# Shaping a minibinder for an archaeal Roadblock/LAMTOR2 protein

The target is an archaeal protein containing a Roadblock/LAMTOR2 domain.

Target sequence: MATGKATFQGRQQGINMADVASIEEVLTGLEEYPGVSEAVLVSRSGMHIAGNVPKGAHAETYVAMFAILLGAAETAISELKEKLDTVVINLERSRVMIVNNGPKALFVLRVTPDIDFNGLGDKLGEISQKLEGFL

The site spans a segment near the N-terminus, a loop and an adjoining helical face. A 64-residue minibinder meets it with its first and third helices.

Starting binder: MEFHEKFSAARKRLFKIADNTPEEELDARVEELIAEYRGDPQFYILFSLNAPLVLEEYREWRNQ

All structures and binding changes here are computational predictions, not measurements. Each candidate is built from and compared with the template, the best design up to that point. Substitutions are always in the binder.

## The target's helical face and the binder's periphery

The first candidate changes L to Y at position 49, where leucine rests against target I68. Following this substitution, predicted binding is enhanced. Tyrosine keeps the I68 contact, and its broader ring may cover this nonpolar surface better. Y49 enters the template.

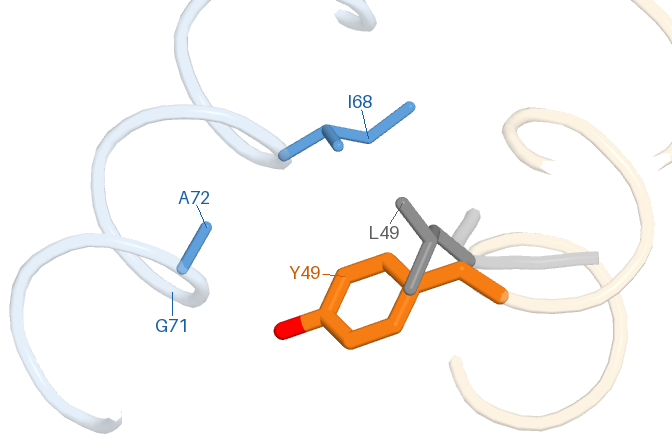
L to Y at position 49 near target I68, G71 and A72, with the old side chain gray, the new one orange and target residues blue. In every panel, a dashed line is a polar contact in that particular model; the description keeps to bonds found in a majority of the models.

The next combines H to Y at position 4, F to M at 7, N to D at 50 and Q to D at 64. Binder H4 touches target H58 and T61, and F7 lies against target A64 and M65. Binder N50 meets target I68 and hydrogen-bonds to the S45 backbone, while Q64 has no steady partner. Here the substitutions sharply lower predicted binding, and no reliable complex emerges. Aspartate lacks asparagine's side-chain hydrogen-bond donor, one possible cause among several.

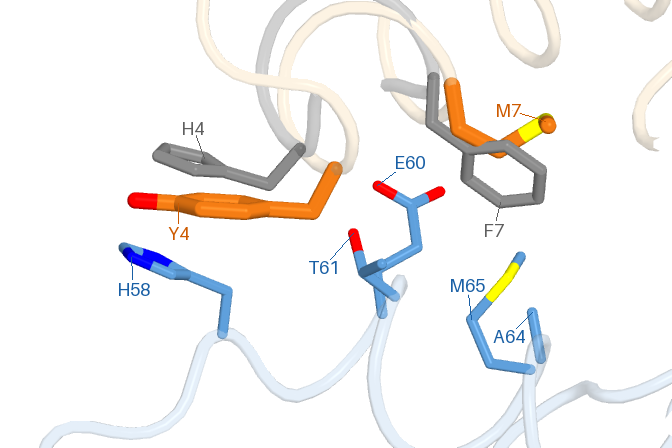
F to M at 7 and H to Y at 4, overlaid on the earlier pose, near target H58, E60, T61, A64 and M65.

Lysine at position 6 makes no lasting contact with the target. With K to L applied there, binding is expected to be reduced. Leucine makes none either, so the contacts do not explain the loss.

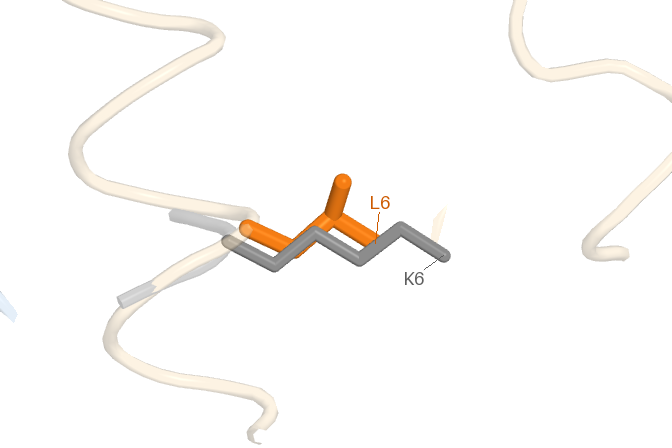
K to L at position 6, with no target residue near enough to draw.

Another candidate changes P to F at position 22, in a binder loop clear of the interface. Following this substitution, modelled binding is reduced. Phenylalanine finds no partner, although binder V54 settles against target S45. The proline may help shape the loop.

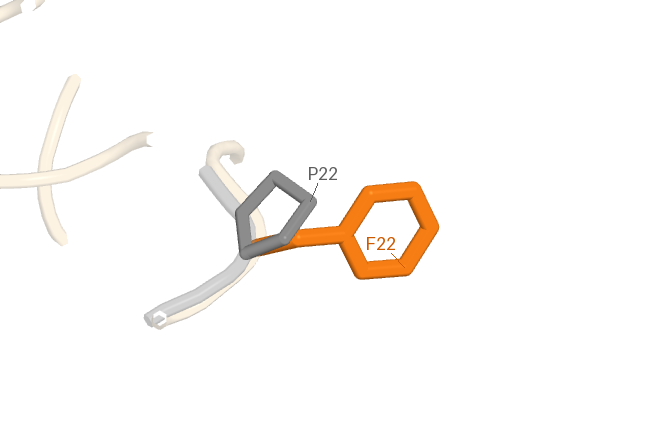
P to F at position 22, with no target residue near enough to draw.

## Around the target's S45 loop

F to T at position 7 is joined by N to F at 50, Y to L at 58 and E to N at 60. Binder F7 and N50 have the partners described above, Y58 touches target F8, and binder E60 grazes target K104. Here predicted binding falls steeply, and the binder cannot be placed with confidence. Shrinking two aromatic side chains while putting a bulky one in place of a hydrogen-bonding amide plausibly spoils the fit.

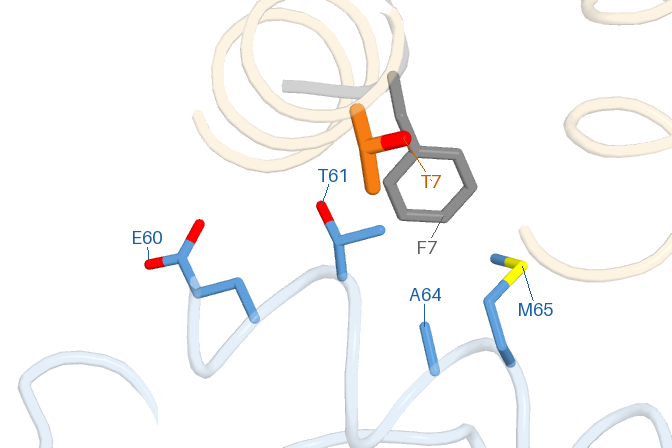
F to T at position 7 near target E60, T61, A64 and M65.

The next candidate changes H to Y at position 4, Y to R at 49, L to G at 53 and V to F at 54. The old residues at 4 and 49 meet target H58 and T61, and I68, respectively; those at 53 and 54 adjoin target S45. With these applied, expected binding is greatly reduced and the arrangement is uncertain. Glycine may loosen the helix, and arginine may suit I68 poorly, but the effects cannot be separated.

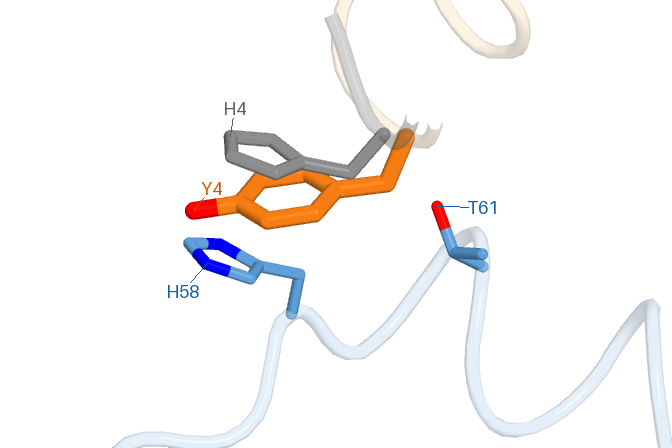
H to Y at position 4, overlaid on the earlier pose, near target H58 and T61.

K to A at position 16 is paired with L to Q at 53. The lysine has no steady partner, and the leucine touches target S45. Following these substitutions, predicted binding is much reduced. Binder A16 brushes target Q9 and Q53 stays against S45, small differences that leave the drop unexplained.

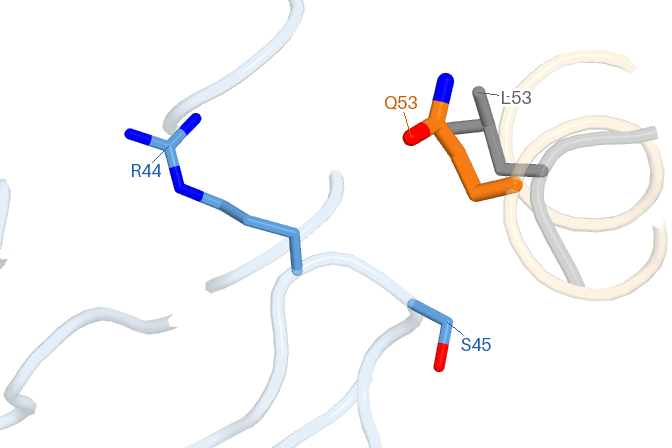
L to Q at position 53 near target R44 and S45.

Another set comprises F to Y at position 15, L to M at 46, L to F at 53 and E to D at 57. Binder F15 lies against target F8, Q9 and M47, L46 skims target M65 and I68, and L53 touches target S45. Binder E57 forms a salt bridge with target R11 and hydrogen bonds with S43 and S45. Here computed binding drops sharply, with no dependable placement. Aspartate may be too short for that polar network, though the other substitutions could contribute.

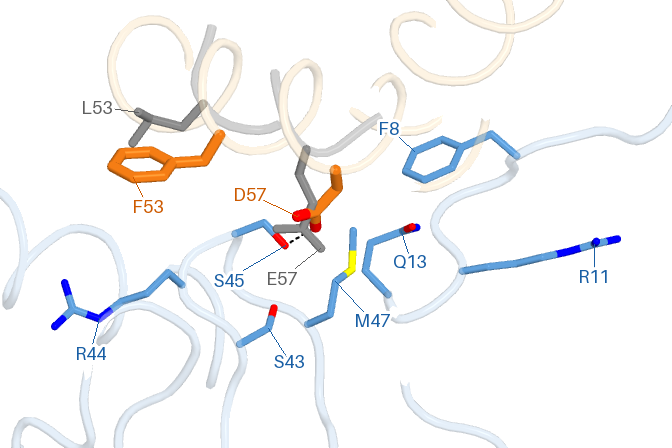
E to D at 57 and L to F at 53 near target F8, R11, Q13, S43, R44, S45 and M47.

L to Q at position 53, beside target S45, now accompanies P to A at 52, where proline has no steady partner. With this pair applied, binding is predicted to be enhanced. Binder Q53 hydrogen-bonds to the backbone of target A67 and touches I68, while A52 remains out of contact. Since the same glutamine belonged to a poorer candidate earlier, context appears to matter: removing a proline may relax the third helix and let the amide reach A67. Both substitutions are carried forward.

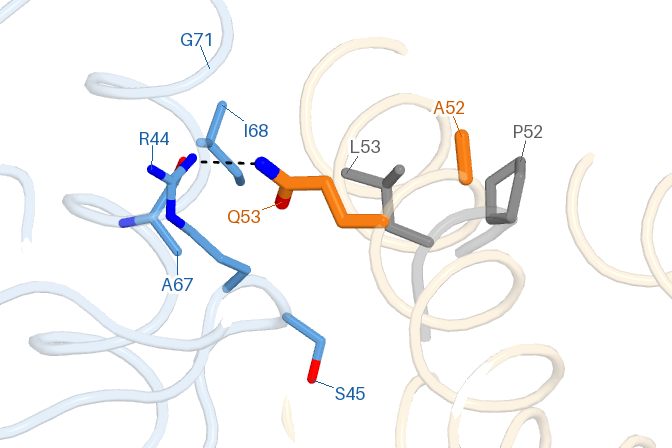
L to Q at 53 and P to A at 52 near target R44, S45, A67, I68 and G71.

## The target's N-terminal segment

The next candidate changes A to K at position 28, Y to L at 49, E to A at 56 and W to F at 61. Positions 28 and 56 lack steady partners. In this template, binder Y49 touches target I68 and G71 and hydrogen-bonds to the G71 and A72 backbone, while W61 covers target A6, T7, F8 and R11. Following these substitutions, modelled binding is reduced. Binder L49 retains only target I68, and F61 only target T7 and R11, suggesting that the smaller side chains leave useful surface uncovered.

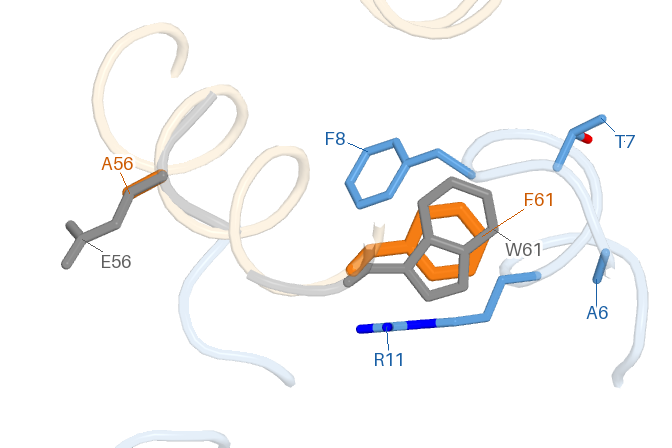
W to F at 61 and E to A at 56 near target A6, T7, F8 and R11.

Binder F15 now sits against target F8, Q9 and Q12. Here F to W at position 15 keeps predicted binding about steady. Tryptophan also reaches target Q13, but the binder's third helix gives up contacts with target I68 and F8, perhaps cancelling the gain. The template keeps phenylalanine.

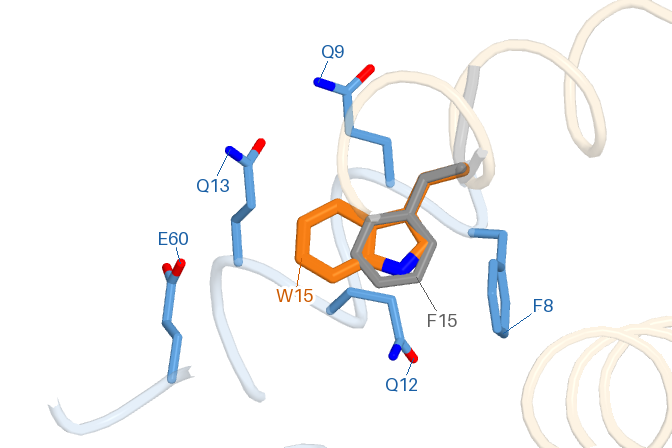
F to W at position 15 near target F8, Q9, Q12, Q13 and E60.

## The first helix across the site

Binder R11 hydrogen-bonds to the backbone of target S45 and forms a salt bridge with target E60. With R to K applied at position 11, expected binding is greatly reduced. Lysine only grazes target S45, E60 and A64. The charge is unchanged, so arginine's reach and its broad hydrogen-bonding tip probably matter.

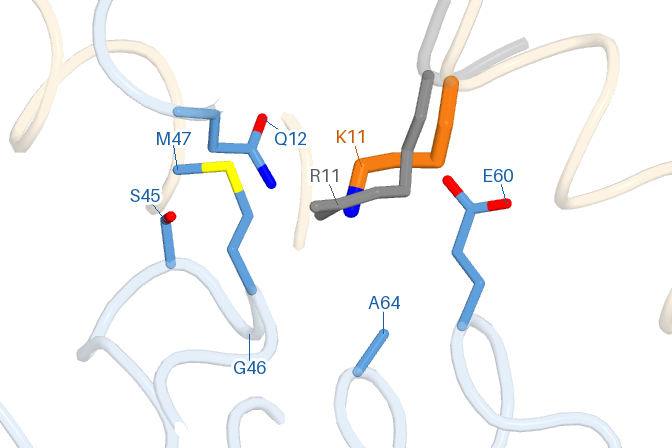
R to K at position 11 near target Q12, S45, G46, M47, E60 and A64.

H to F at position 4 replaces a residue that hydrogen-bonds to target H58 and lies against T61. Following this substitution, predicted binding is much reduced. Phenylalanine touches both and adds target Y62, but cannot make the H58 hydrogen bond. Binder F3, F7 and R11 also lose contacts, suggesting that the larger ring displaces the helix.

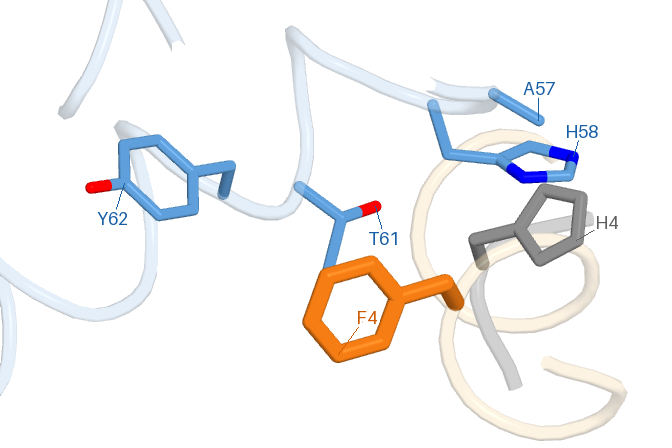
H to F at position 4 near target A57, H58, T61 and Y62.

Next comes F to E at position 3, where the ring rests on target T61 and M65. Here the substitution sharply lowers computed binding. Glutamate makes no lasting contact, probably because a charged group is a poor partner for the methionine.

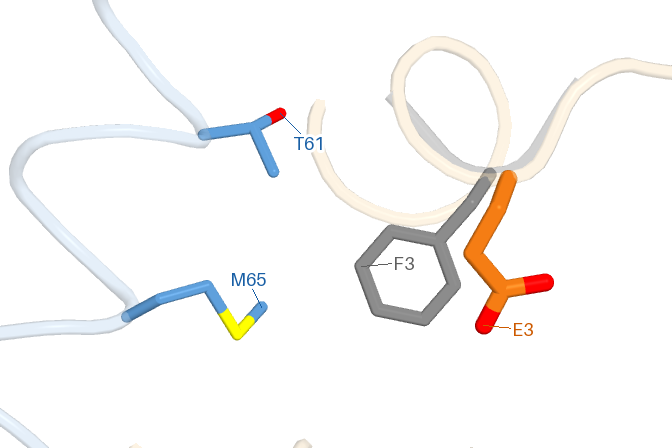
F to E at position 3 near target T61 and M65.

Another candidate changes F to K at position 15, D to T at 19, N to D at 50 and V to A at 54. Binder F15 and D19 engage the target around F8 and Q9, the aspartate through backbone hydrogen bonds, while N50 and V54 meet target S45. With these applied, predicted binding is greatly reduced. Binder K15 retains only target F8, T19 disengages, and D50 and A54 make only glancing contacts. The loss is probably shared among them.

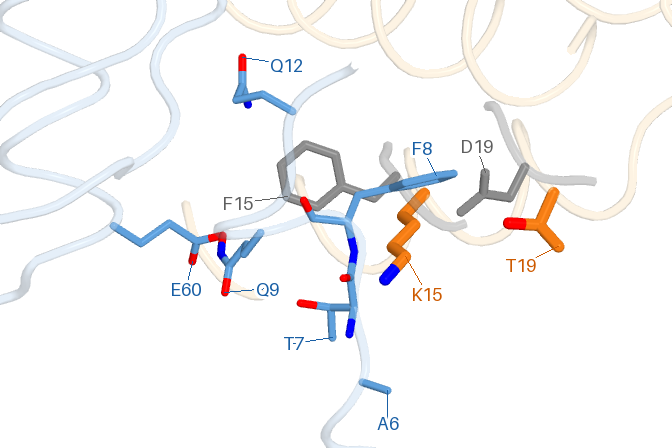
F to K at 15 and D to T at 19 near target A6, T7, F8, Q9, Q12 and E60.

H to S at position 4 puts a small residue where histidine meets target H58 and T61. Following this substitution, modelled binding is reduced. Serine still touches both but lacks the H58 hydrogen bond. Because phenylalanine also lacks it and fares worse, both polarity and size seem to count.

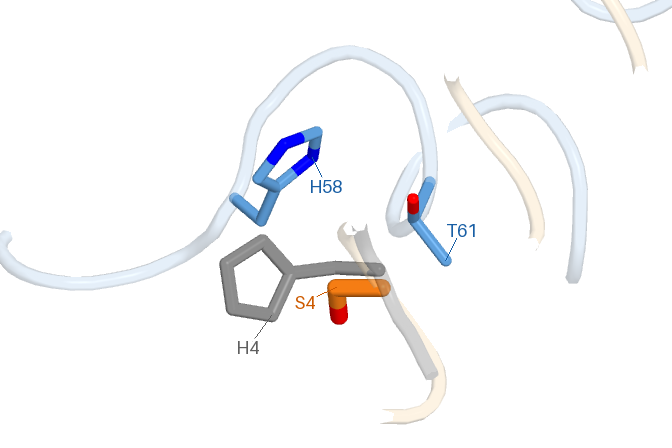
H to S at position 4 near target H58 and T61.

## The flanks of target F8

The next candidate combines S to T at position 8, A to L at 18, F to V at 43 and E to A at 60. Binder S8 hydrogen-bonds to target E60, and the others have no steady partners. Here the substitutions raise predicted binding. Binder L18 reaches target F8, T8 only skims target E60 and T61, and V43 and A60 stay clear. Binder R11 loses its salt bridge but gains a hydrogen bond to the target G46 backbone, so that bridge appears dispensable. Added nonpolar contact with F8 is a plausible benefit, though no substitution is tested alone. All four enter the template.

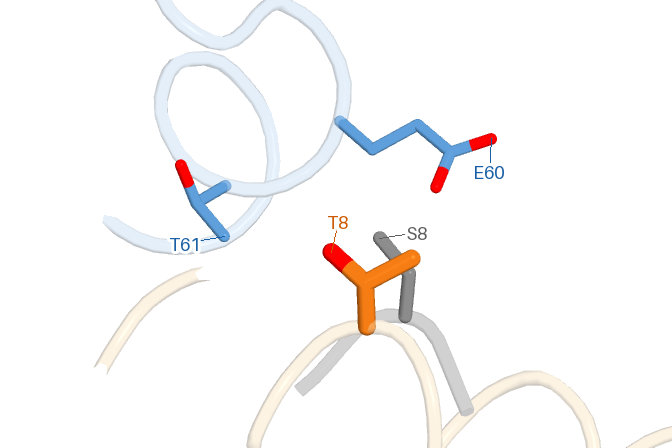
S to T at position 8 near target E60 and T61.

In this template, binder F15 touches target F8, Q9 and M47. With F to W applied at position 15, binding is expected to be roughly maintained. Tryptophan has the same partners, so its extra bulk seems to add little, and phenylalanine stays.

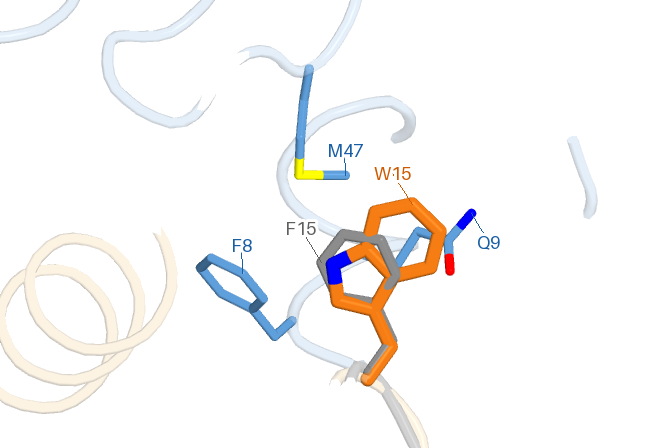
F to W at position 15 near target F8, Q9 and M47.

Y to D at position 49 is paired with E to I at 57. The tyrosine engages target I68, G71 and A72, and the glutamate binds target R11 and the stretch from S43 to S45. Following these substitutions, predicted binding is greatly reduced, and no convincing complex forms. A charge replaces a ring at a largely nonpolar patch, and a hydrocarbon replaces a charge at a polar one. Either mismatch could be responsible.

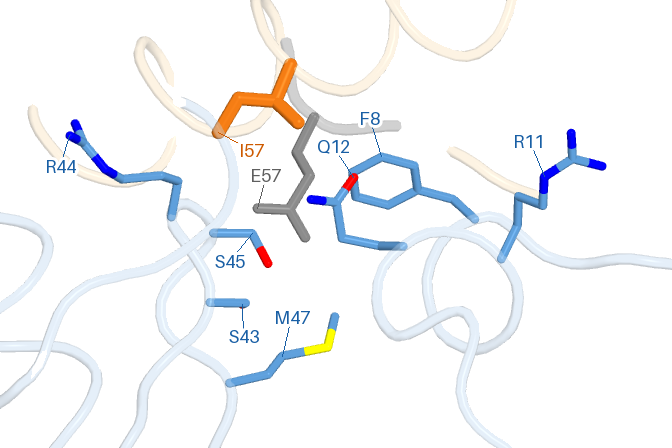
E to I at position 57 near target F8, R11, Q12, S43, R44, S45 and M47.

## What the site favors

The best design carries T8, L18, V43, Y49, A52, Q53 and A60. Its modelled interface is confident, and its predicted binding is far better than that of the starting binder.

Final binder: MEFHEKFTAARKRLFKILDNTPEEELDARVEELIAEYRGDPQVYILFSYNAAQVLEEYRAWRNQ

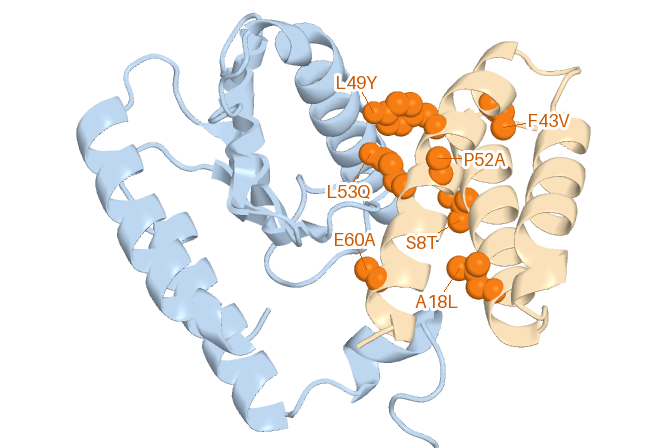
The final complex, with the target pale blue, the binder pale orange and side chains that differ from the start as orange spheres.

The predictions favor nonpolar cover at both ends of the site. On the target's helical face, binder F3 and F7 meet M65, and Y49 lies over I68 while hydrogen-bonding to the nearby backbone. Target F8 is surrounded by binder L18, Y58, W61 and an aromatic residue at 15, where F and W serve about equally.

Polar positions appear to need a precise fit. Single substitutions support arginine at 11, which binds the backbone of the target's S45 loop, and histidine at 4, opposite target H58. Evidence from combined substitutions favors asparagine at 50 for the same loop, glutamate at 57 for target R11, and glutamine at 53 together with alanine at 52.

The predictions argue against charges on the nonpolar patches, against shortening these polar side chains, and against a larger ring at position 4. They also discourage assuming that residues outside the interface are free to change, since hydrophobic replacements at binder positions 6 and 22 each lower computed binding.